User: The target is an HTH asnC-type domain-containing protein from Lentisphaerota: MTLDPLDKKLISILNRNGRENNSDIARELSISEGTVRNRIKKLTDSGILKVSGLLNPDTVPEKQLVFLGVKIAVSKDLRNLAEKISVLEGVQAAYITTGRYDIIVEVWLNVKYGLIQFLSETLASIDGITSTESFLIMKSYNKWISQEEE

The starting design is a 72-residue minibinder: GEISIKYEKGGNTFSFDIKIDEDKEVLIKAEADYGFHYVPIYVDMPSSEISEIFLSEILTIIKELEEFFKKN

The predicted pose of the binder on its target:
């Protein structure tokens, strides 16, 4: 799918300020507000653009950002396992990688018992994992977290 | 002060060694190895360079791991 110049300008405005309203965008781009609305809907429906509020993980004392290196038993199962992991509670992202680990998982966990629960219970629902290594994040630079209400 | 503990049960291990000295260096070595999960923790830096929030959180996680190993 090819983005036209108007789509690129619209994306740039929203990347700078996701709260910019449609009338102000329309004025800046010299187009109708209806055109702005329709273009944004096209971009979000197609999965090109997501507009959301995010949190700085270093400011939330009850939560801990953890990355997991995951190895799997059978390489043909890689996509299926990554997809299953990606929807587990607390998972911010899952990545298929080319390095030492087969899948990298980004998890946003409660400090109290959250890591144990995730490793021993939540992740246990996934067959085919042969090992995990946890990387507890001490300090984040330029990291923003999506947090759903518990 | 320095606190050092090690647990070993059925091929599962947990250990930690925590030292905070008078010049405020923080040394935390902890390691949990159970089932197919590996949780290494290593912090070695001046206390002025470590977030108080993170320090409190990591010590809490280490305590929760210890309690988990005591029960299981």
């Amino acid at each position: 799918m090819t983005l036209d110049p108007l789509d690129k300008k619209l994306i740039s405005i929203l990347n700078r300020n996701g709260r910019e309203n449609n009338s102000d965008i329309a004025r800046e781009l010299s187009i109708s507000e209806g055109t702005v609305r329709n273009r944004i809907k096209k971009l979000t429906d197609s999965g090109i653009l997501k507009v959301s509020g995010l949190l700085n993980p270093d400011t939330v004392p009850e939560k801990q950002l953890v990355f997991l290196g995951v190895k799997i038993a059978v390489s043909k199962d890689l996509r299926n396992l990554a997809e299953k992991i990606s929807v587990l509670e607390g998972v911010q992202a899952a990545y298929i990688t080319t390095g030492r680990y087969d899948i990298i998982v980004e998890v946003w966990l409660n400090v109290k018992y959250g890591l144990i629960q995730f490793l021993s219970e939540t992740l246990a629902s996934i067959d085919g994992i042969t090992s995990t290594e946890s990387f507890l994040i001490m300090k984040s630079y330029n990291k923003w977290i999506s947090q759903e209400e518990e | 002060g320095e606190i050092s503990i090690k647990y070993e049960k059925g091929g599962n291990t947990f250990s930690f060694d925590i030292k905070i000295d008078e010049d405020k260096e923080v040394l935390i070595k902890a390691e949990a190895d159970y089932g197919f999960h590996y949780v290494p923790i290593y912090v070695d830096m001046p206390s002025s360079e470590i977030s108080e929030i993170f320090l409190s959180e990591i010590l809490t996680i280490i305590k929760e791991l210890e309690e988990f190993f005591k029960k299981n």

How does it sit on the target?

Advisor: The binder's fourth strand pairs with a target strand, through backbone hydrogen bonds from binder Phe36 and Tyr38 to target Thr132 and Ser134. Further along, binder Ile41, Val43 and Met45 cover target Leu136 and Met138. The binder's helix lies alongside, reaching target Pro61, Gln64, Val111 and Ile116. All structures and binding outcomes here are computed predictions, not measurements.

User: What happens in the first step, with binder substitutions p.Pro40His and p.Ile58Tyr?

Advisor: The modelled interface deteriorates sharply. In the start, Pro40 rests on target Glu133 and Ile58 on target Leu136. Larger rings may crowd these sites, but the variant has no reliable pose to confirm that.

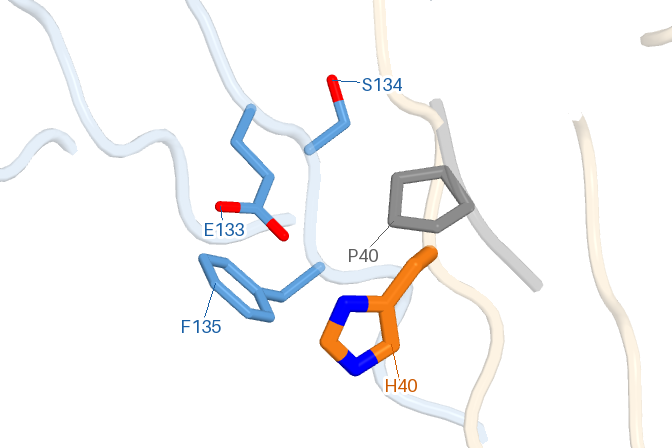
Binder p.Pro40His by target Glu133, Ser134 and Phe135, with the old side chain gray, the new one orange and target residues blue. Here and below, any dashes link polar atoms that lie close in one sampled model; a bond that most other predictions lack is treated as absent in the text.

User: And p.Pro40Gln with p.Thr60Ser?

Advisor: This pair is predicted to bind far worse than the start. Glutamine removes proline's backbone constraint beside target Glu133, and serine trims the threonine lying against target Val111. Either could matter, and the new contacts are uncertain.

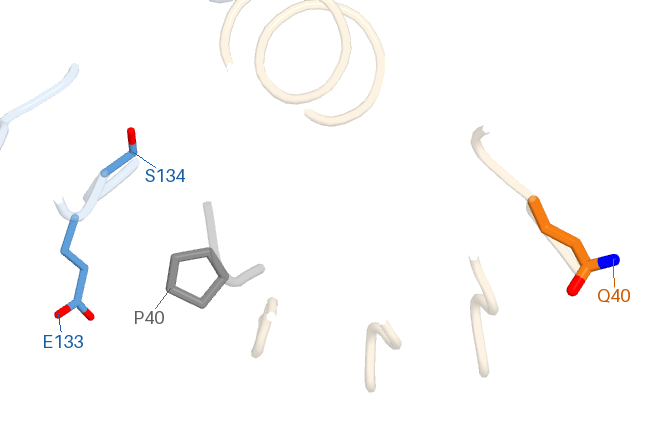
Binder p.Pro40Gln, overlaid on the earlier pose, by target Glu133 and Ser134.

User: What about p.Tyr38Gln and p.Val39Tyr?

Advisor: Binding is much less likely, by the model. Tyr38 normally leans on target Glu133 and Val39 on target Ser134. Changing both may disturb the strand pairing, though the variant cannot be placed with confidence.

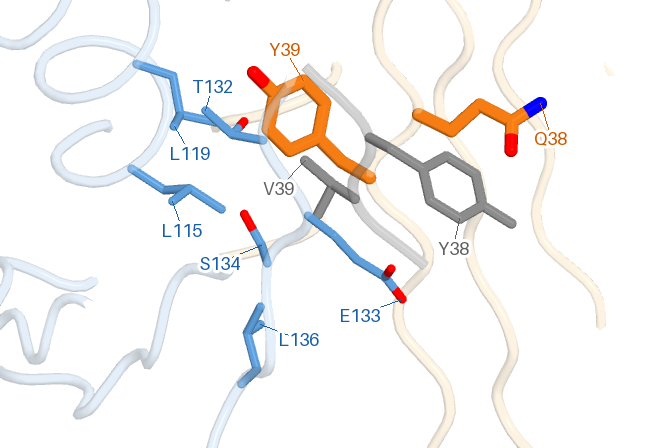
Binder p.Tyr38Gln and p.Val39Tyr, overlaid on the earlier pose, with target Leu115, Leu119, Glu133 and Ser134.

User: How do p.Ile41Arg and p.Phe54Glu fare?

Advisor: They are predicted to destabilize the complex greatly, leaving no dependable pose. Charges replace the hydrophobic side chains covering target Leu136 and Met138. Burying a charge may be costly, but this step cannot assign the loss to either substitution.

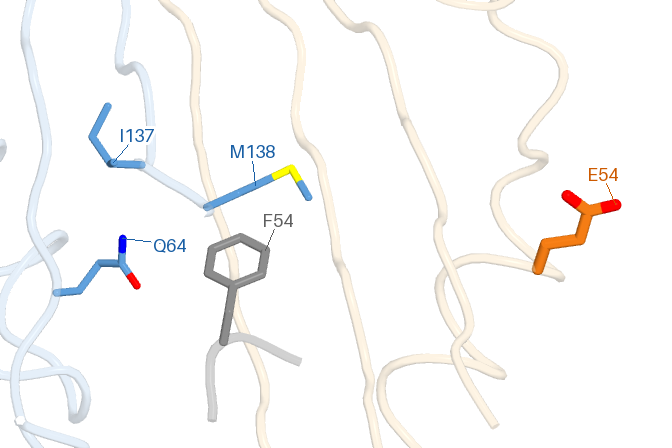
Binder p.Phe54Glu, overlaid on the earlier pose, near target Gln64, Ile137 and Met138.

User: What of p.Pro40Val with p.Phe68Asp?

Advisor: Predicted binding is far worse. Valine replaces the proline beside target Glu133, and a short acid replaces the ring on target Ile116. Lost hydrophobic cover is a plausible cause, with no trustworthy structure to check it against.

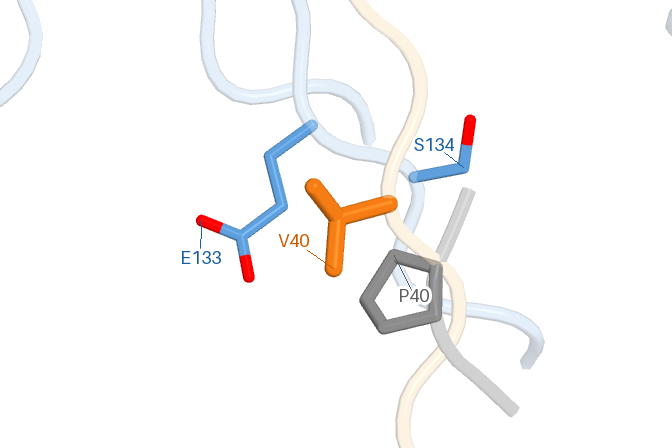
Binder p.Pro40Val beside target Glu133 and Ser134.

User: And p.Phe36Lys with p.Leu65Glu?

Advisor: These are predicted to impair binding severely, so the start remains the running best. There, Phe36 spreads over target Ile129 through Thr132, and Leu65 meets target Ile116. Both become charged, but the variant's placement is too uncertain to show which matters.

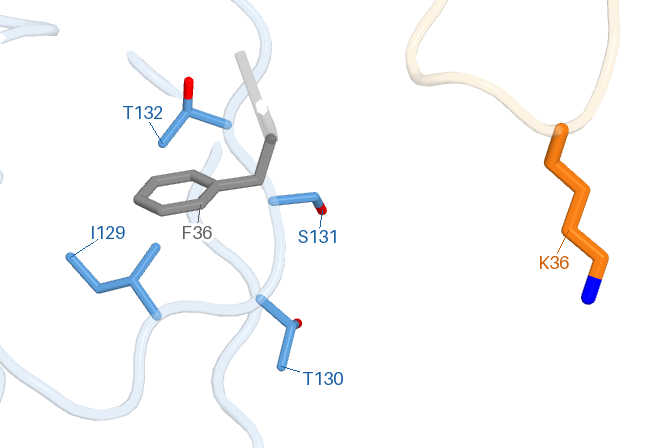
Binder p.Phe36Lys, overlaid on the earlier pose, along target Ile129 through Thr132.

User: What do p.Phe36Ile and p.Glu64Asp do?

Advisor: The modelled interface improves, and both enter the running best. In its loop, Ile36 keeps the backbone bond to target Thr132 and contact with target Ile129 through Ser131. On the helix, Glu64 only grazes the target, whereas Asp64 sits against target Tyr113 and hydrogen-bonds to its backbone. Binder Val39 also gains target Leu115. The shorter acid may fit that target loop better, although neither substitution is tested alone.

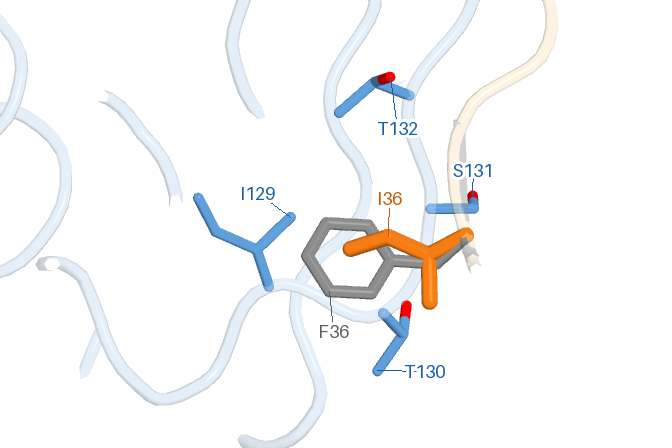
Binder p.Phe36Ile along target Ile129 through Thr132.

User: From there, what about p.Ile36Thr and p.Phe54Leu?

Advisor: The design is far less likely to bind, by the model, and has no clear pose. Threonine offers less hydrophobic surface to target Ile129, and leucine less to target Met138. That may contribute, but the old contacts alone do not explain so large a loss.

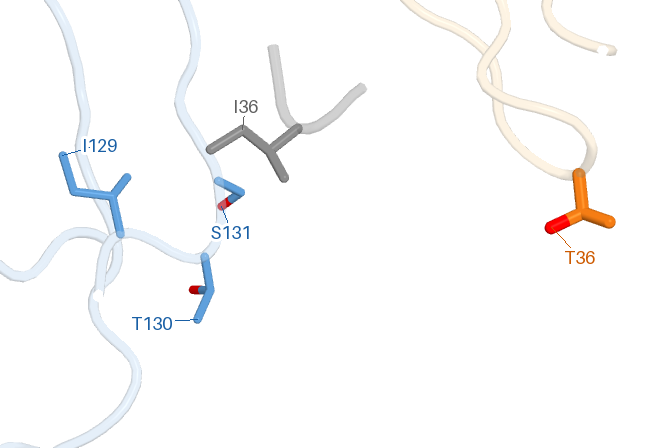
Binder p.Ile36Thr, overlaid on the earlier pose, near target Ile129, Thr130 and Ser131.

User: And p.Tyr38His with p.Pro40His?

Advisor: This variant is predicted to bind worse. His38 preserves the backbone bonds to target Thr132 and Ser134, but both positions lose their packing against target Glu133, and His40 merely brushes target Ser134. Side-chain fit therefore seems to matter on top of strand pairing.

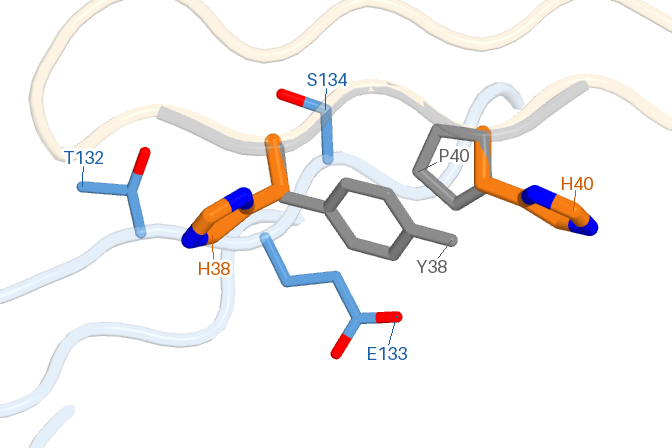
Binder p.Tyr38His and p.Pro40His opposite target Thr132, Glu133 and Ser134.

User: What follows from p.His37Ile and p.Thr60Phe?

Advisor: The modelled interface deteriorates greatly, and the pose becomes unreliable. His37 lies against target Leu119 and hydrogen-bonds to its backbone and to target Thr132, bonds an isoleucine side chain cannot make. Phe60 might also crowd target Val111.

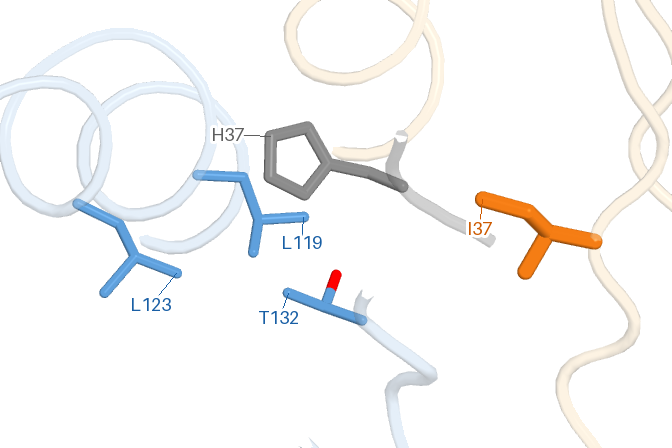
Binder p.His37Ile, overlaid on the earlier pose, among target Leu119, Leu123 and Thr132.

User: And p.His37Phe with p.Phe54Met?

Advisor: Binding is again predicted to be far worse, with no settled pose. Phe37 keeps a ring but lacks histidine's nitrogens, suggesting that the bonds to target Leu119 and Thr132 matter. The accompanying change beside target Met138 prevents a firm conclusion.

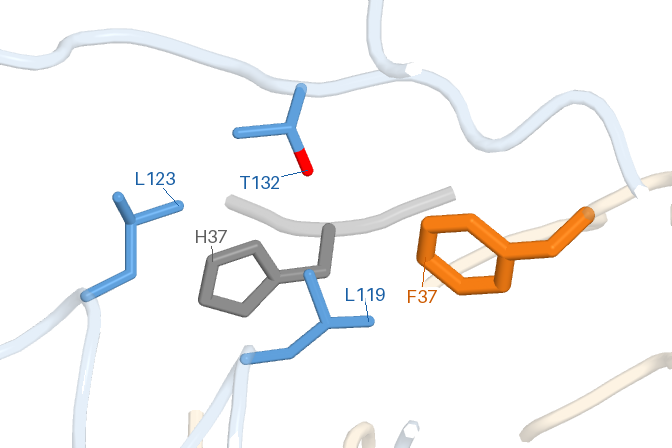
Binder p.His37Phe, overlaid on the earlier pose, among target Leu119, Leu123 and Thr132.

User: How about p.Ile36Arg and p.Ile61Thr?

Advisor: Predicted binding is about the same, so neither is kept. Arg36 trades isoleucine's packing for a hydrogen bond to the backbone of target Ile129. Thr61 still touches target Leu136 and now hydrogen-bonds to target Gln64, while binder Phe68 gains target Ser120. The polar gains may offset the lost packing.

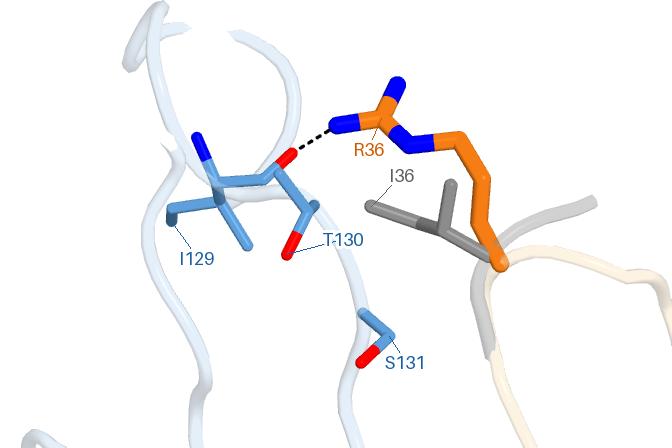
Binder p.Ile36Arg near target Ile129, Thr130 and Ser131.

User: What happens with p.Phe54Glu and p.Glu57Lys?

Advisor: Together they are predicted to stabilize the complex, and both are carried forward. Binder position 54 exchanges packing on target Met138 for a salt bridge with target Lys139. Where Glu57 bonds to the backbone of target Glu62, Lys57 bonds to those of target Val60 and Lys63, and lies along target Pro61 and Val111. Its amine plausibly suits the backbone carbonyls there.

Binder Ile58 shifts from target Leu136 to Met138, perhaps filling in for the lost ring. Since p.Phe54Glu also appears in the poor pairing with p.Ile41Arg, a pair's result is no verdict on each member.

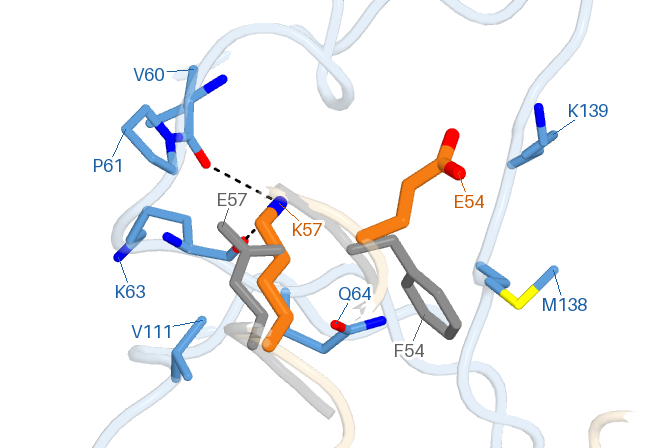
Binder p.Phe54Glu and p.Glu57Lys with target Val60, Pro61, Lys63, Met138 and Lys139.

User: And p.Ala32Phe with p.Ile61Asn?

Advisor: This design is predicted to bind better and becomes the running best. On the third strand, Ala32 has no lasting contact, but Phe32 reaches target Ile116. Asn61 turns packing against target Gln64 into a hydrogen bond and stays against target Leu136. Binder Phe68 gains target Ser120, while Ile36 loses target Ser131 and Glu67 loses a bond to target Tyr113. Added hydrophobic cover and a matched amide could both contribute.

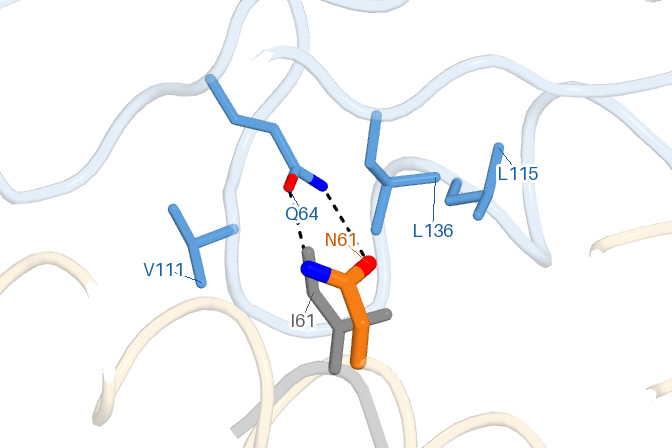
Binder p.Ile61Asn among target Gln64, Val111, Leu115 and Leu136.

User: What about p.Lys57Arg and p.Glu67Asp?

Advisor: The modelled interface holds about level, and the running best stands. Arg57 keeps the bonds to the backbone of target Val60 and Lys63, so either positive side chain seems workable. Its contact with target Pro61 goes, as does binder Glu54's salt bridge. Asp67 gives up only a faint touch on target Tyr113.

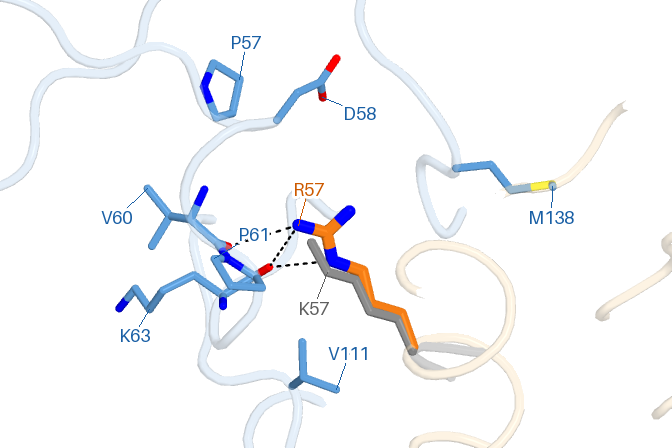
Binder p.Lys57Arg near target Val60, Pro61, Lys63 and Val111.

User: How do p.Val43Ile and p.Leu65Lys compare?

Advisor: Binding is about as likely, by the model, and neither is retained. Ile43 meets target Met138 just as valine does. Leu65 only skims target Ile116 in the running best, and Lys65 rests on target Leu115, probably using its hydrocarbon stem.

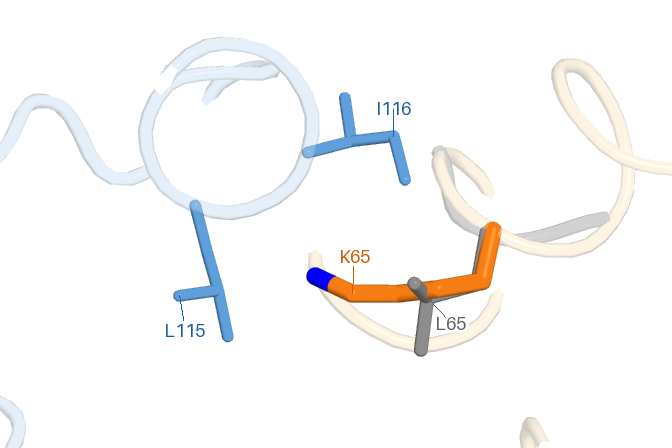
Binder p.Leu65Lys beside target Leu115 and Ile116.

User: And p.Ile20Leu with p.Asp64Ser?

Advisor: Predicted binding is essentially unchanged, so the running best stays. Binder position 20, on the second strand, makes no stable target contact either way. Ser64 reproduces aspartate's packing and backbone bond at target Tyr113, suggesting that a short polar group matters more than charge. Binder Ile36 regains target Ser131 and Glu67 its bond to target Tyr113, without evident benefit.

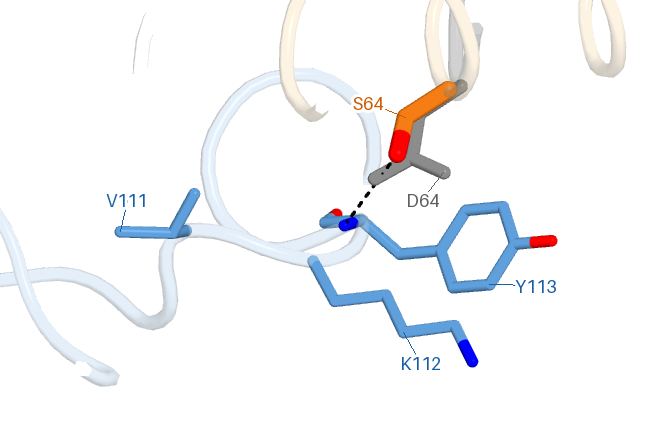
Binder p.Asp64Ser beside target Val111, Lys112 and Tyr113.

User: What do p.Tyr38Asn and p.Val39Trp do?

Advisor: They are predicted to impair binding greatly. Asn38 keeps the strand pairing but loses target Glu133. Trp39 adds target Leu136 to valine's contacts, yet binder Ile41 loses that same residue, Phe32 loses target Ile116, and Lys57 loses its bond to target Val60. The large ring may push its neighbours off the surface.

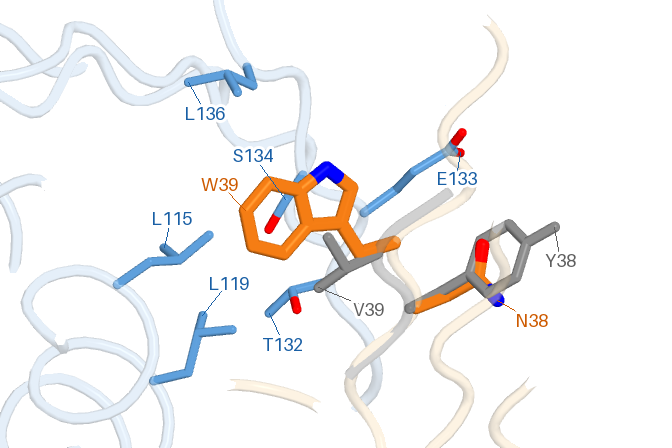
Binder p.Tyr38Asn and p.Val39Trp with target Leu115, Glu133, Ser134 and Leu136.

User: And p.Val39Tyr with p.Ile50Trp?

Advisor: The modelled interface deteriorates. Trp50, in a loop, touches target Met138 as isoleucine does, and Tyr39 extends to target Leu136. However, binder Ile41 loses target Leu136, Met45 loses target Met138, and Lys57 loses its bond to target Val60. Extra bulk again appears to displace existing contacts.

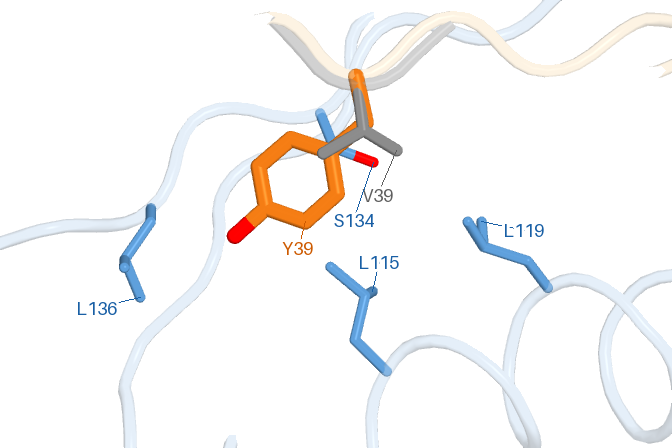
Binder p.Val39Tyr among target Leu115, Leu119, Ser134 and Leu136.

User: Which design is best overall?

Advisor: It carries p.Ala32Phe, p.Phe36Ile, p.Phe54Glu, p.Glu57Lys, p.Ile61Asn and p.Glu64Asp, and is predicted to bind far better than the start.

Its sequence is: GEISIKYEKGGNTFSFDIKIDEDKEVLIKAEFDYGIHYVPIYVDMPSSEISEIELSKILTNIKDLEEFFKKN

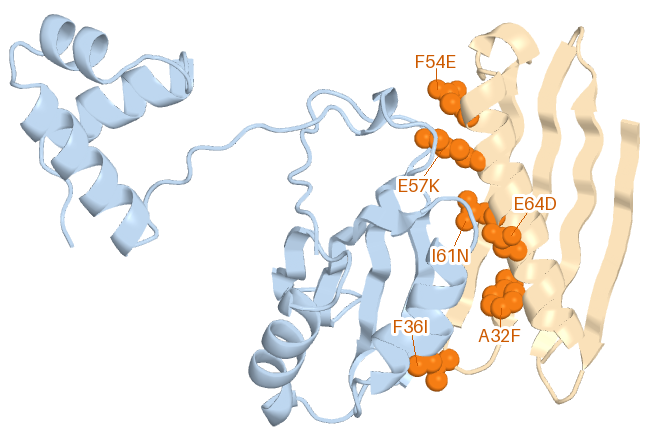
The final complex, with the target pale blue, the binder pale orange and side chains that differ from the start as orange spheres.

User: What does this target want from a binder?

Advisor: The predictions favor a strand paired with target Thr132 and Ser134. On the binder, that means hydrogen-bonding His37, compact Val39, and Tyr38 and Pro40 against target Glu133. Position 36 accepts isoleucine, or arginine in one pairing. Hydrophobic cover comes from Phe32 and Phe68 on target Ile116, Ile41 on target Leu136, and Val43, Met45, Ile50 and Ile58 around target Met138.

Along the binder's helix, they favor matched polar groups: an acid at 54 for target Lys139, a long positive side chain at 57 for the backbone of target Val60 and Lys63, a small hydrogen-bonding residue at 61 for target Gln64, and a short polar one at 64 for target Tyr113.

They disfavor large aromatics at binder position 39, nonpolar replacements for His37, and the tested replacements for Tyr38 and Pro40. Because every step changes two residues, these preferences for single positions remain inferences.